Designing an antibody Fv against a phage tail assembly protein

This site on a phage tail assembly protein from Enterobacterales poses a mixed chemical problem. One helical stretch is rich in lysine and arginine, whose positive tips sit on long hydrocarbon stems, while another region mixes acidic and nonpolar side chains. A binder has to complement both at once.

Target sequence: MQFTETGTLAYGVQHNGVIHRDFEIRLQTVGDEIEVVAEVGSDIVDANFTVHLLARTLLRLGSIPAEEITPELLKDNLIYEDYTALLKAGRGAKKKLMDMKNGSETTDSTASSSASSDSLKPTSDA

Starting design: VH: EVQLLESGGGLVQPGGSLRLSCAASGFTFSSDGMSWVRQAPGKGLEWVSAISATQLLIYYADSVKGRFTISRDNSKNTLYLQMNSLRAEDTAVYYCAKDRLDLDYWGQGTLVTVSS VL: DIQMTQSPSSLSASVGDRVTITCRASQSVAASLNWYQQKPGKAPKLLIYAADRLESGVPSRFSGSGSGTDFTLTISSLQPEDFATYYCQQVDDRKNQTFGQGTKVEIK

The two are predicted to dock like this:
């Protein structure tokens, strides 16, 4: 959950008379695709499919309650330029993941061996 | 580092079949989509097929639908392209590529020649 | 199908020149456009994704711009290693992710 991108929408999304522009978006996971396919099917890969993915990956949009960041809200209120900005931001989160993998690639062998075999250390930080 | 290595190309007669493989390493294969792209000699790039990490989203170019089948084995980190009913116009270098709406890593390609 | 038309088909330029390649889509692809470089006998290499974002490890002399139907790849100061063919690709229509026909850049 550490791979996010933040930004500010050009036009913003209106919710209850307030325009919300600040966002944080995370990288799509395989679970997101599974759930969206269950909701809209696999034969429709268009803006509607993409908006369902965005609704799942938008962690924050202004002060809109998280449960109210829905595909319907986005479909009804998201201007094309802002839709494009969110897609770019999701691609930016991927770049942060790639940078992190480059760093962890140098330590990967030590990280994989340390987590499970040290059950006897009561003072080890969790 | 990400590495992709295609194999299975060769010379085949029209109407024949080939199966291409792409061995992947250096990334979490089961978390990324994959594509096949081909390039006829002296010509440009042509997207052929794509498959999502979950295998729930699979797409084909119209020129290969019904004849080619993309698949993957996430336990073996391997992508496949089964090519049936091959035609002369399928002659090309076939590349596999790692795909998250951009093709950020490509293999070296494998040549398929369809000729009498 | 979304058709992608690149212009010019080929060009010759000198080291140090500013080079501009355009890509036009037959319908809007938003910013879902990538640019690739391919040298003879080699696989393509991603340069630009999402119309204007530079891929990691790509020199900063490369830049992309545009949205909708009109896109541009710019090389601010051409280098000898930039001799290659360049392709745009739209990925807005995930069911048929078309490439442009390519632009060959030759160094005089």
């Amino acid at each position: 959950m550490q791979f996010t991108e933040t930004g500010t929408l050009a036009y913003g999304v209106q919710h209850n008379g307030v325009i919300h522009r600040d966002f944080e978006i995370r990288l799509q996971t395989v679970g997101d695709e599974i759930e969206v396919v269950a909701e809209v099917g696999s034969d429709i890969v268009d803006a509607n499919f993409t908006v369902h993915l965005l609704a799942r990956t938008l962690l924050r949009l202004g002060s809109i309650p998280a449960e109210e960041i829905t595909p319907e809200l986005l479909k009804d209120n998201l201007i094309y330029e802002d839709y494009t900005a969110l897609l770019k931001a999701g691609r930016g989160a991927k770049k942060k993941l790639m940078d992190m993998k480059n760093g962890s690639e140098t330590t990967d062998s030590t990280a994989s061996s340390s987590a499970s075999s040290d059950s006897l250390k009561p003072t080890s930080d969790a | 580092e990400v590495q992709l290595l295609e194999s299975g190309g060769g010379l085949v007669q029209p109407g024949g079949s080939l199966r291409l493989s792409c061995a992947a390493s250096g990334f979490t294969f089961s978390s990324d989509g994959m594509s096949w792209v081909r390039q006829a000699p002296g010509k440009g790039l042509e997207w052929v097929s794509a498959i999502s990490a979950t295998q729930l989203l699979i797409y084909y170019a119209d020129s290969v639908k019904g004849r080619f089948t993309i698949s993957r084995d996430n336990s073996k980190n391997t992508l496949y392209l089964q090519m049936n009913s091959l035609r002369a116009e399928d002659t090309a270098v076939y590349y596999c590529a790692k795909d998250r709406l951009d093709l950020d890593y490509w293999g070296q390609g494998t040549l398929v020649t369809v000729s009498s | 199908d979304i058709q992608m038309t690149q212009s010019p088909s080929s060009l010759s330029a000198s080291v140090g020149d500013r080079v501009t390649i355009t890509c036009r889509a037959s319908q809007s692809v938003a910013a879902s456009l990538n640019w690739y470089q391919q040298k003879p006998g080699k696989a393509p290499k991603l340069l630009i994704y999402a119309a204007d974002r530079l891929e990691s490890g790509v020199p900063s002399r490369f830049s992309g711009s545009g949205s909708g139907t009109d896109f541009t790849l710019t090389i601010s100061s051409l280098q000898p290693e930039d001799f290659a063919t360049y392709y745009c690709q739209q990925v807005d229509d995930r069911k048929n992710q078309t490439f442009g026909q390519g632009t060959k850049v030759e160094i005089k």

All structures and binding changes here are computed, and none is confirmed by measurement. Numbering is sequential along each chain. Each step mutates the template, the best design so far, and is compared with it.

1. What would you expect from heavy-chain A53V with light-chain Y49K? Result: Expect much weaker binding; the template stays. Framework residue Y49 rests against target R91, while A53 has no steady contact. The variant cannot be placed reliably, but a lysine beside this basic helix could plausibly be repelled.

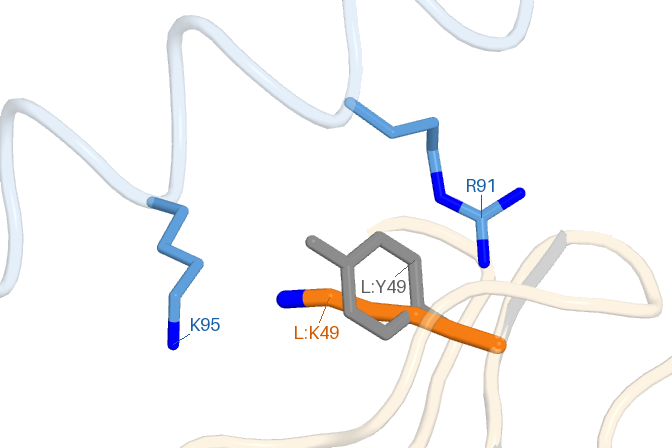
Light-chain Y49K is overlaid on the template's pose near target R91 and K95, with the old side chain gray, the new one orange and target residues blue. Only one of the repeated predictions is pictured each time, with dashes for its possible hydrogen bonds; the discussion ignores those that don't recur across predictions.

2. Do light-chain S32N, A50L and R53L strengthen or weaken the complex? Result: They are predicted to strengthen it, and all carry forward. In CDR-L2, L50 extends alanine's contact with target R91 to L87 and K88. L53 still lies against K88 but gives up arginine's hydrogen bond there and its salt bridge to target E5. N32, like serine, only grazes target L87. Covering the basic residues' stems may outweigh the lost polar bonds.

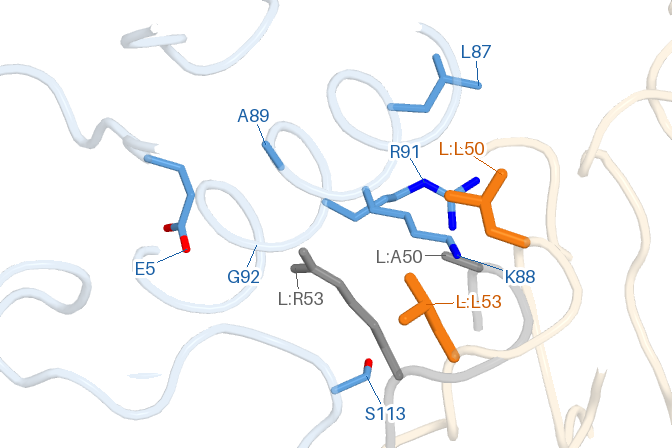
Light-chain R53L and A50L are shown with target E5, L87, K88 and R91.

3. Would skipping light-chain E55S with R94Y mean missing a better binder? Result: No, predicted binding declines, so the template stays. Position 55 loses a faint contact with target K95. In CDR-L3, Y94 meets target D125, where arginine only brushed target F49. Losing an acid near lysine may contribute.

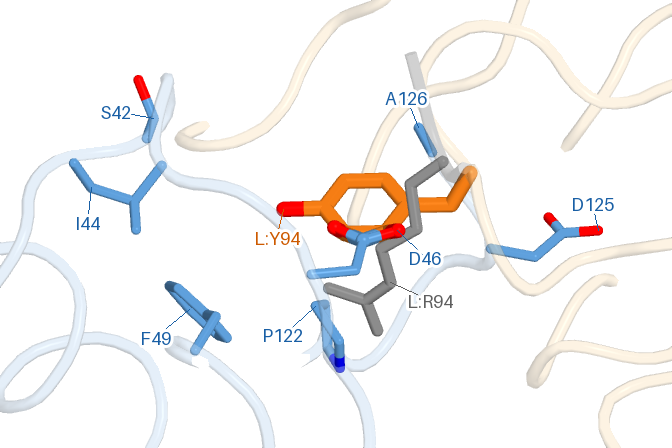
Light-chain R94Y is shown with target D46, F49 and D125.

4. How would binding shift with heavy-chain T54S and light-chain A30V? Result: It is predicted to strengthen, and both join the template. In CDR-H2, S54 loses contact with target V30 but keeps its hydrogen bond to target E33 and adds another through the backbone. In CDR-L1, valine retains the backbone bond and packing with target Y80 and also reaches Y83. Either gain could be responsible.

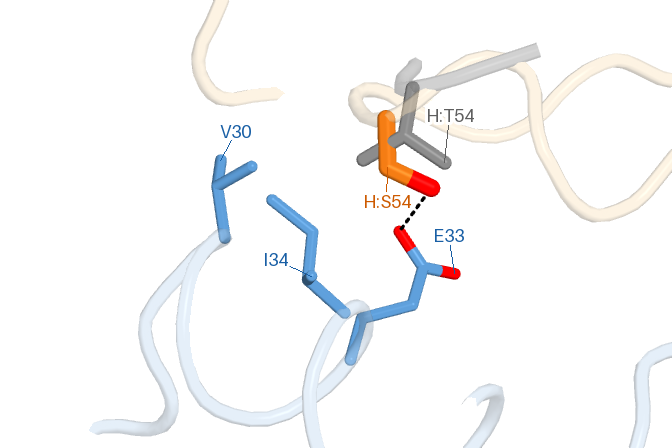
Heavy-chain T54S is shown with target V30, E33 and I34.

5. Is a variant with heavy-chain S54G and Y59R plus light-chain L53I worse than the template? Result: Yes, far worse in the prediction, and it is set aside. G54 loses both hydrogen bonds to target E33. R59 trades tyrosine's packing on target V45 for a bond to the backbone of target S42. I53 still touches target K88. The heavy-chain losses seem the likelier cause.

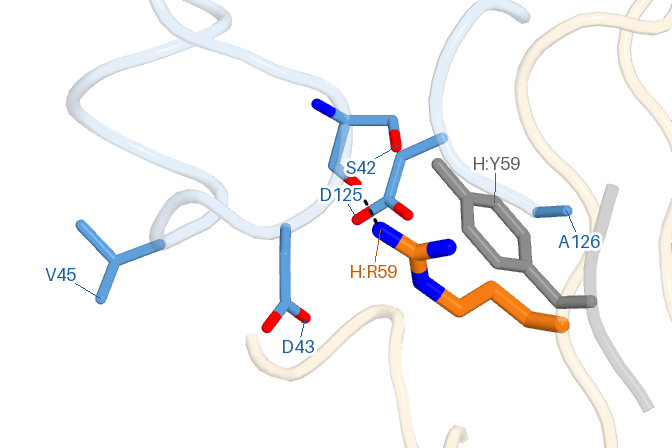
Heavy-chain Y59R is shown with target S42, D43 and V45.

6. What would you expect from heavy-chain L57F with light-chain Y49W and S56A? Result: Expect much weaker binding; the template stays. L57 nestles among target E33, V37, S42 and F49, Y49 now lies against target K95, and S56 skims target D99. No dependable pose emerges, though the larger rings may crowd their sites.

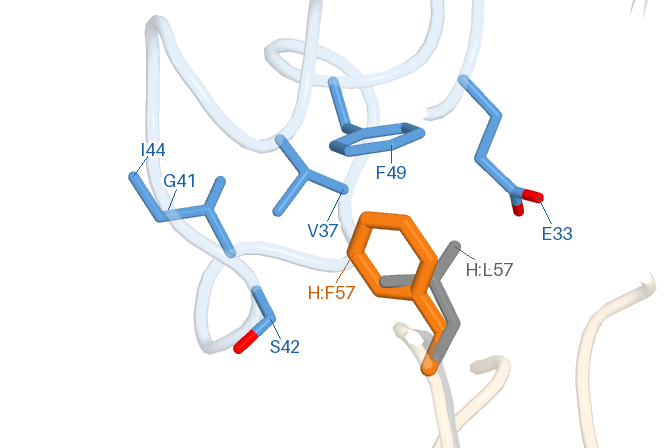
Heavy-chain L57F is overlaid on the template's pose among target E33, V37, S42 and F49.

7. Do heavy-chain L101I and light-chain D92H strengthen or weaken the complex? Result: They weaken it in the model, so the template stays. CDR-H3 position 101 only grazes target R91 with either side chain, and position 92 makes no steady contact before or after. The pose moves, but these contacts do not explain the decline.

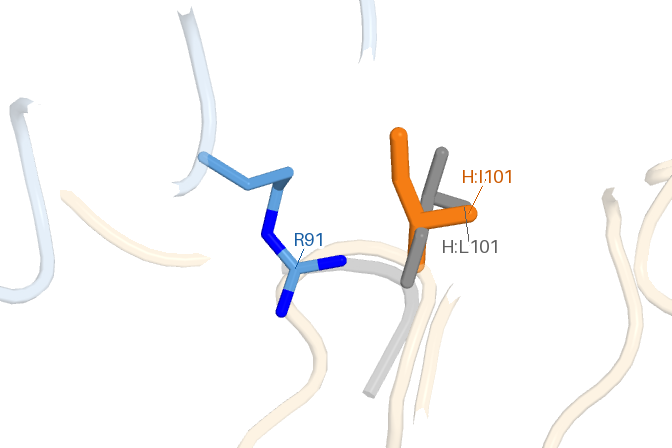
Heavy-chain L101I is shown with target R91.

8. Would skipping light-chain V30R with L50P mean missing a better binder? Result: No, predicted binding falls sharply, and neither is kept. The mutations replace valine against target Y80 and Y83, and leucine against target L87, K88 and R91. The variant has no trustworthy pose. Arginine may suit the aromatic patch poorly, and proline may distort CDR-L2.

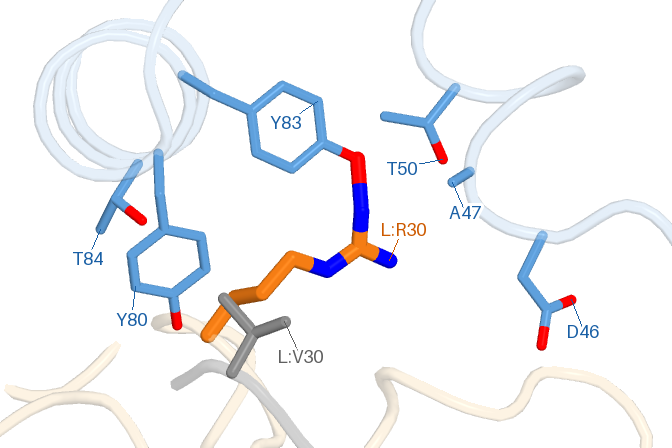
Light-chain V30R is shown with target Y80, Y83 and T84.

9. How would binding shift with heavy-chain D32E and L57Q? Result: It is predicted to weaken greatly; the template stays. D32 in CDR-H1 has no steady contact, whereas L57 sits against target V37 and F49. The variant's placement is uncertain, but polar glutamine may be a poor substitute in that partly nonpolar niche.

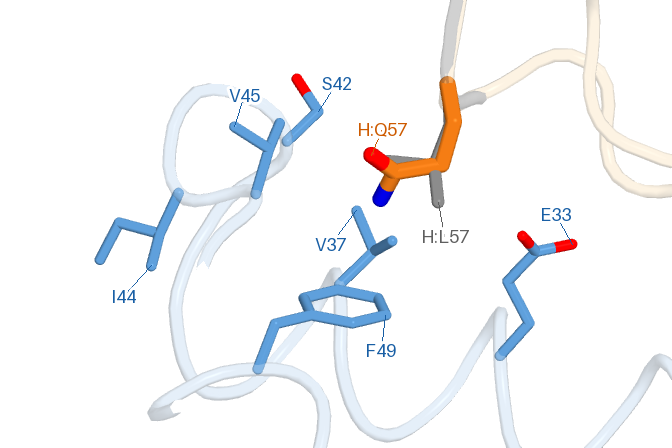
Heavy-chain L57Q is overlaid on the template's pose among target E33, V37 and F49.

10. Is a variant with light-chain V30G and L50A worse than the template? Result: Yes, it is predicted to be worse and is set aside. G30 keeps the backbone bond to target Y80 but loses the packing on Y80 and Y83. A50 retains target K88 but loses L87 and R91. Both truncations remove nonpolar contact, which probably explains the decline.

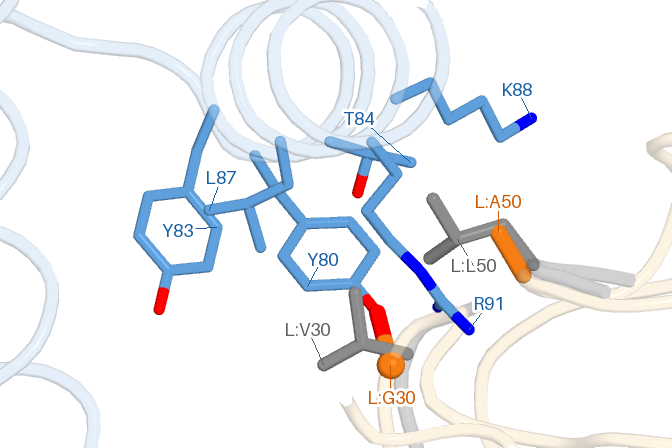
Light-chain L50A and V30G are shown with target Y80, Y83, L87, K88 and R91.

11. What would you expect from heavy-chain R100P with light-chain D92H? Result: Expect stronger binding; both join the template. R100 in CDR-H3 holds a positive charge close to target K94. Neither P100 nor H92 steadily touches the target, but the pose shifts and heavy-chain D32 and D99 gain salt bridges to K94. Relief of repulsion is a plausible cause, though neither mutation is tested alone.

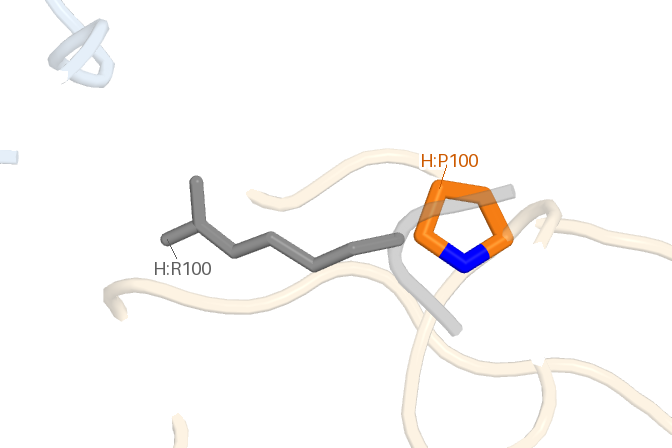
Heavy-chain R100P is shown with the old binder overlaid on the new pose, and no target residue near enough to draw.

12. Do heavy-chain S31T and light-chain L53Y strengthen or weaken the complex? Result: They are predicted to weaken it; the template stays. Position 31 only brushes target V30 either way. Y53 loses leucine's contact with target K88 and finds no replacement, suggesting that the ring fits this stem less well.

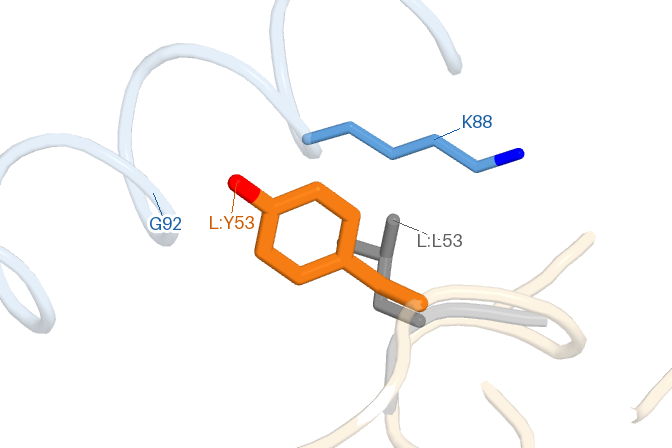
Light-chain L53Y is shown with target K88 and G92.

13. Would skipping light-chain Y49F with E55F mean missing a better binder? Result: Yes, predicted binding improves, and both carry forward. Position 49 keeps target K95 and exchanges R91 for G92. F55 packs against K95 in place of glutamate's salt bridge. Meanwhile, heavy-chain D99 gains a salt bridge to K95, D102 gains a backbone hydrogen bond to it, and F27 meets target M98. The rings may cover the lysine's stem while the heavy chain satisfies its charge.

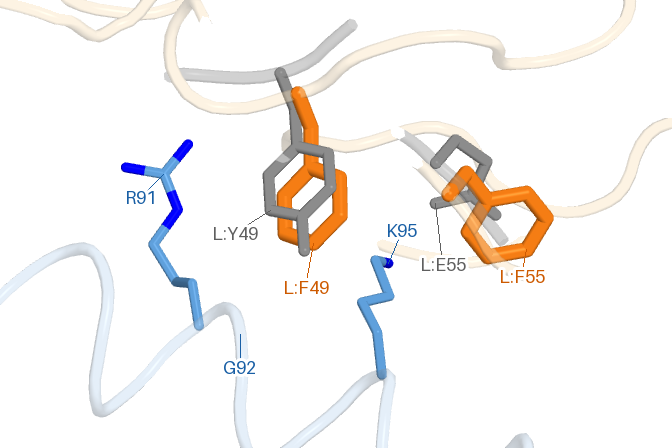
Light-chain Y49F and E55F are shown with target R91, G92 and K95.

14. How would binding shift with heavy-chain S54T and light-chain L50A? Result: It is predicted to weaken; the template stays. T54 regains packing on target V30 and I34 but loses the backbone bond to E33. A50 only skims target K88 and R91, which leucine covers. Both revert earlier mutations, and either could account for the loss.

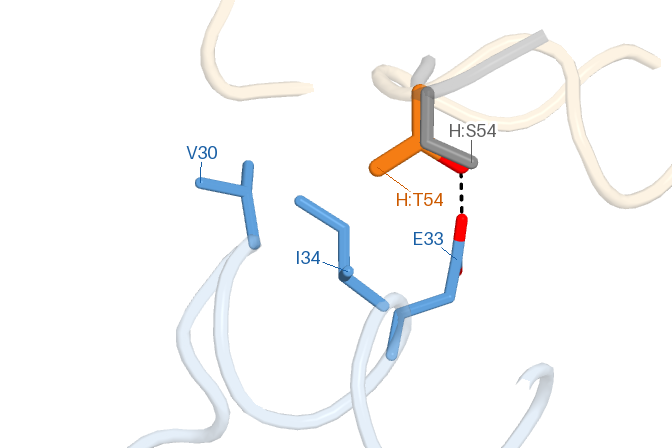
Heavy-chain S54T is shown with target V30, E33 and I34.

15. Is a variant with light-chain A31I and S56R worse than the template? Result: No, their predicted binding is comparable, and the template stays. I31 turns glancing contacts into packing on target T84, L87 and K88. R56 still touches target D99 but loses serine's hydrogen bond. The gain and loss may cancel.

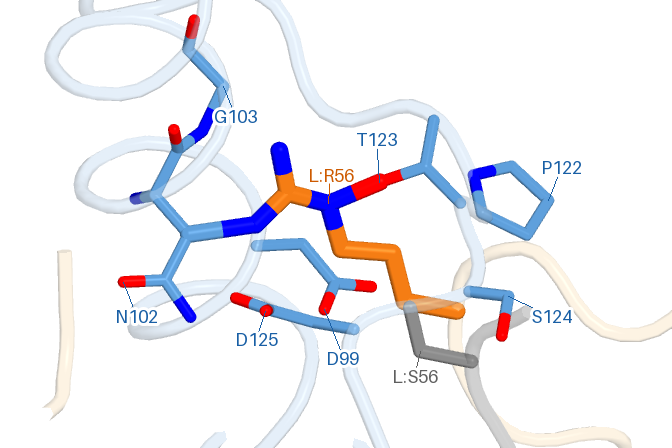
Light-chain S56R is shown with target D99 and N102.

16. What would you expect from heavy-chain P100E and D102Y with light-chain V91W? Result: Expect much weaker binding; the template stays. E100 gains a salt bridge to target K94, but heavy-chain D99 loses its own. Y102 lies against target R91, giving up aspartate's salt bridge there and the backbone bond to target K95. W91 contacts the target only faintly, as valine does. Disruption of the CDR-H3 charge network may outweigh the new pairing.

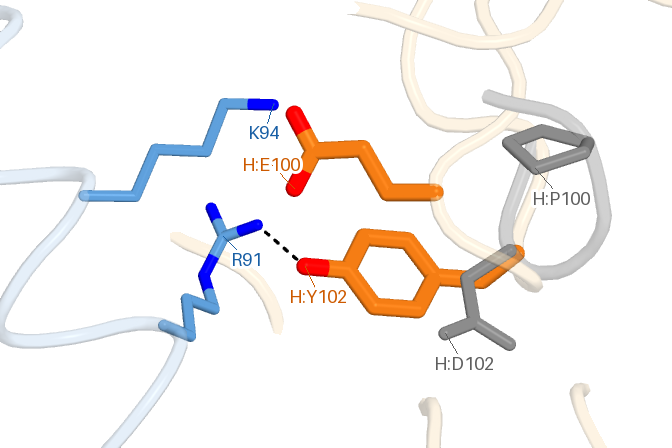
Heavy-chain D102Y and P100E are shown with target R91 and K94, with the old binder overlaid on the new pose.

The best design comes from step 13 and is predicted to bind far better than the start, with a confidently modelled interface. It carries heavy-chain T54S and R100P, and light-chain A30V, S32N, Y49F, A50L, R53L, E55F and D92H.

Final design: VH: EVQLLESGGGLVQPGGSLRLSCAASGFTFSSDGMSWVRQAPGKGLEWVSAISASQLLIYYADSVKGRFTISRDNSKNTLYLQMNSLRAEDTAVYYCAKDPLDLDYWGQGTLVTVSS VL: DIQMTQSPSSLSASVGDRVTITCRASQSVVANLNWYQQKPGKAPKLLIFLADLLFSGVPSRFSGSGSGTDFTLTISSLQPEDFATYYCQQVHDRKNQTFGQGTKVEIK

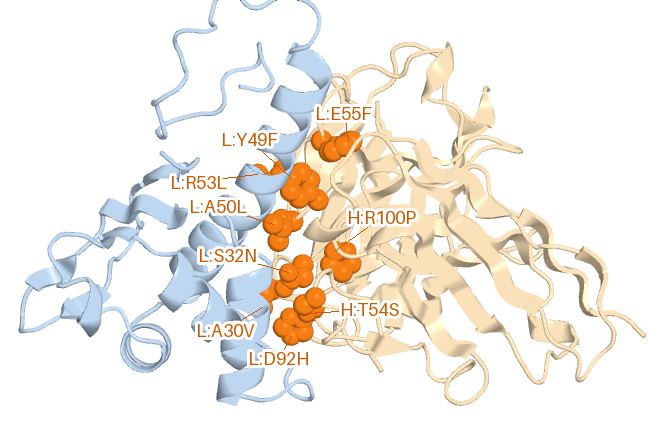
The final complex shows the target in pale blue, the binder in pale orange, and side chains that differ from the start as orange spheres.

Because mutations come in groups, preferences at single positions are inferences. On the target's basic helix, the predictions favor acids for the charged tips: heavy-chain D32, D99, D102 and D104 and light-chain D52 pair with target K88, R91, K94 and K95. They also favor nonpolar cover for the stems, with leucines at light-chain 50 and 53 and phenylalanines at 49 and 55. Nearby, light-chain V30 supplies a compact nonpolar contact with target Y80.

In the other region, the predictions favor small hydroxyl side chains at heavy-chain 52 and 54 for target E33, leucines at 56 and 57 around target I34, V37 and F49, and tyrosine at 59 against target V45. They argue against positive charge at heavy-chain 100 or light-chain 49, shrinking light-chain 30 or 50, aromatic or polar replacements for heavy-chain L57, and giving up the acid at heavy-chain 102.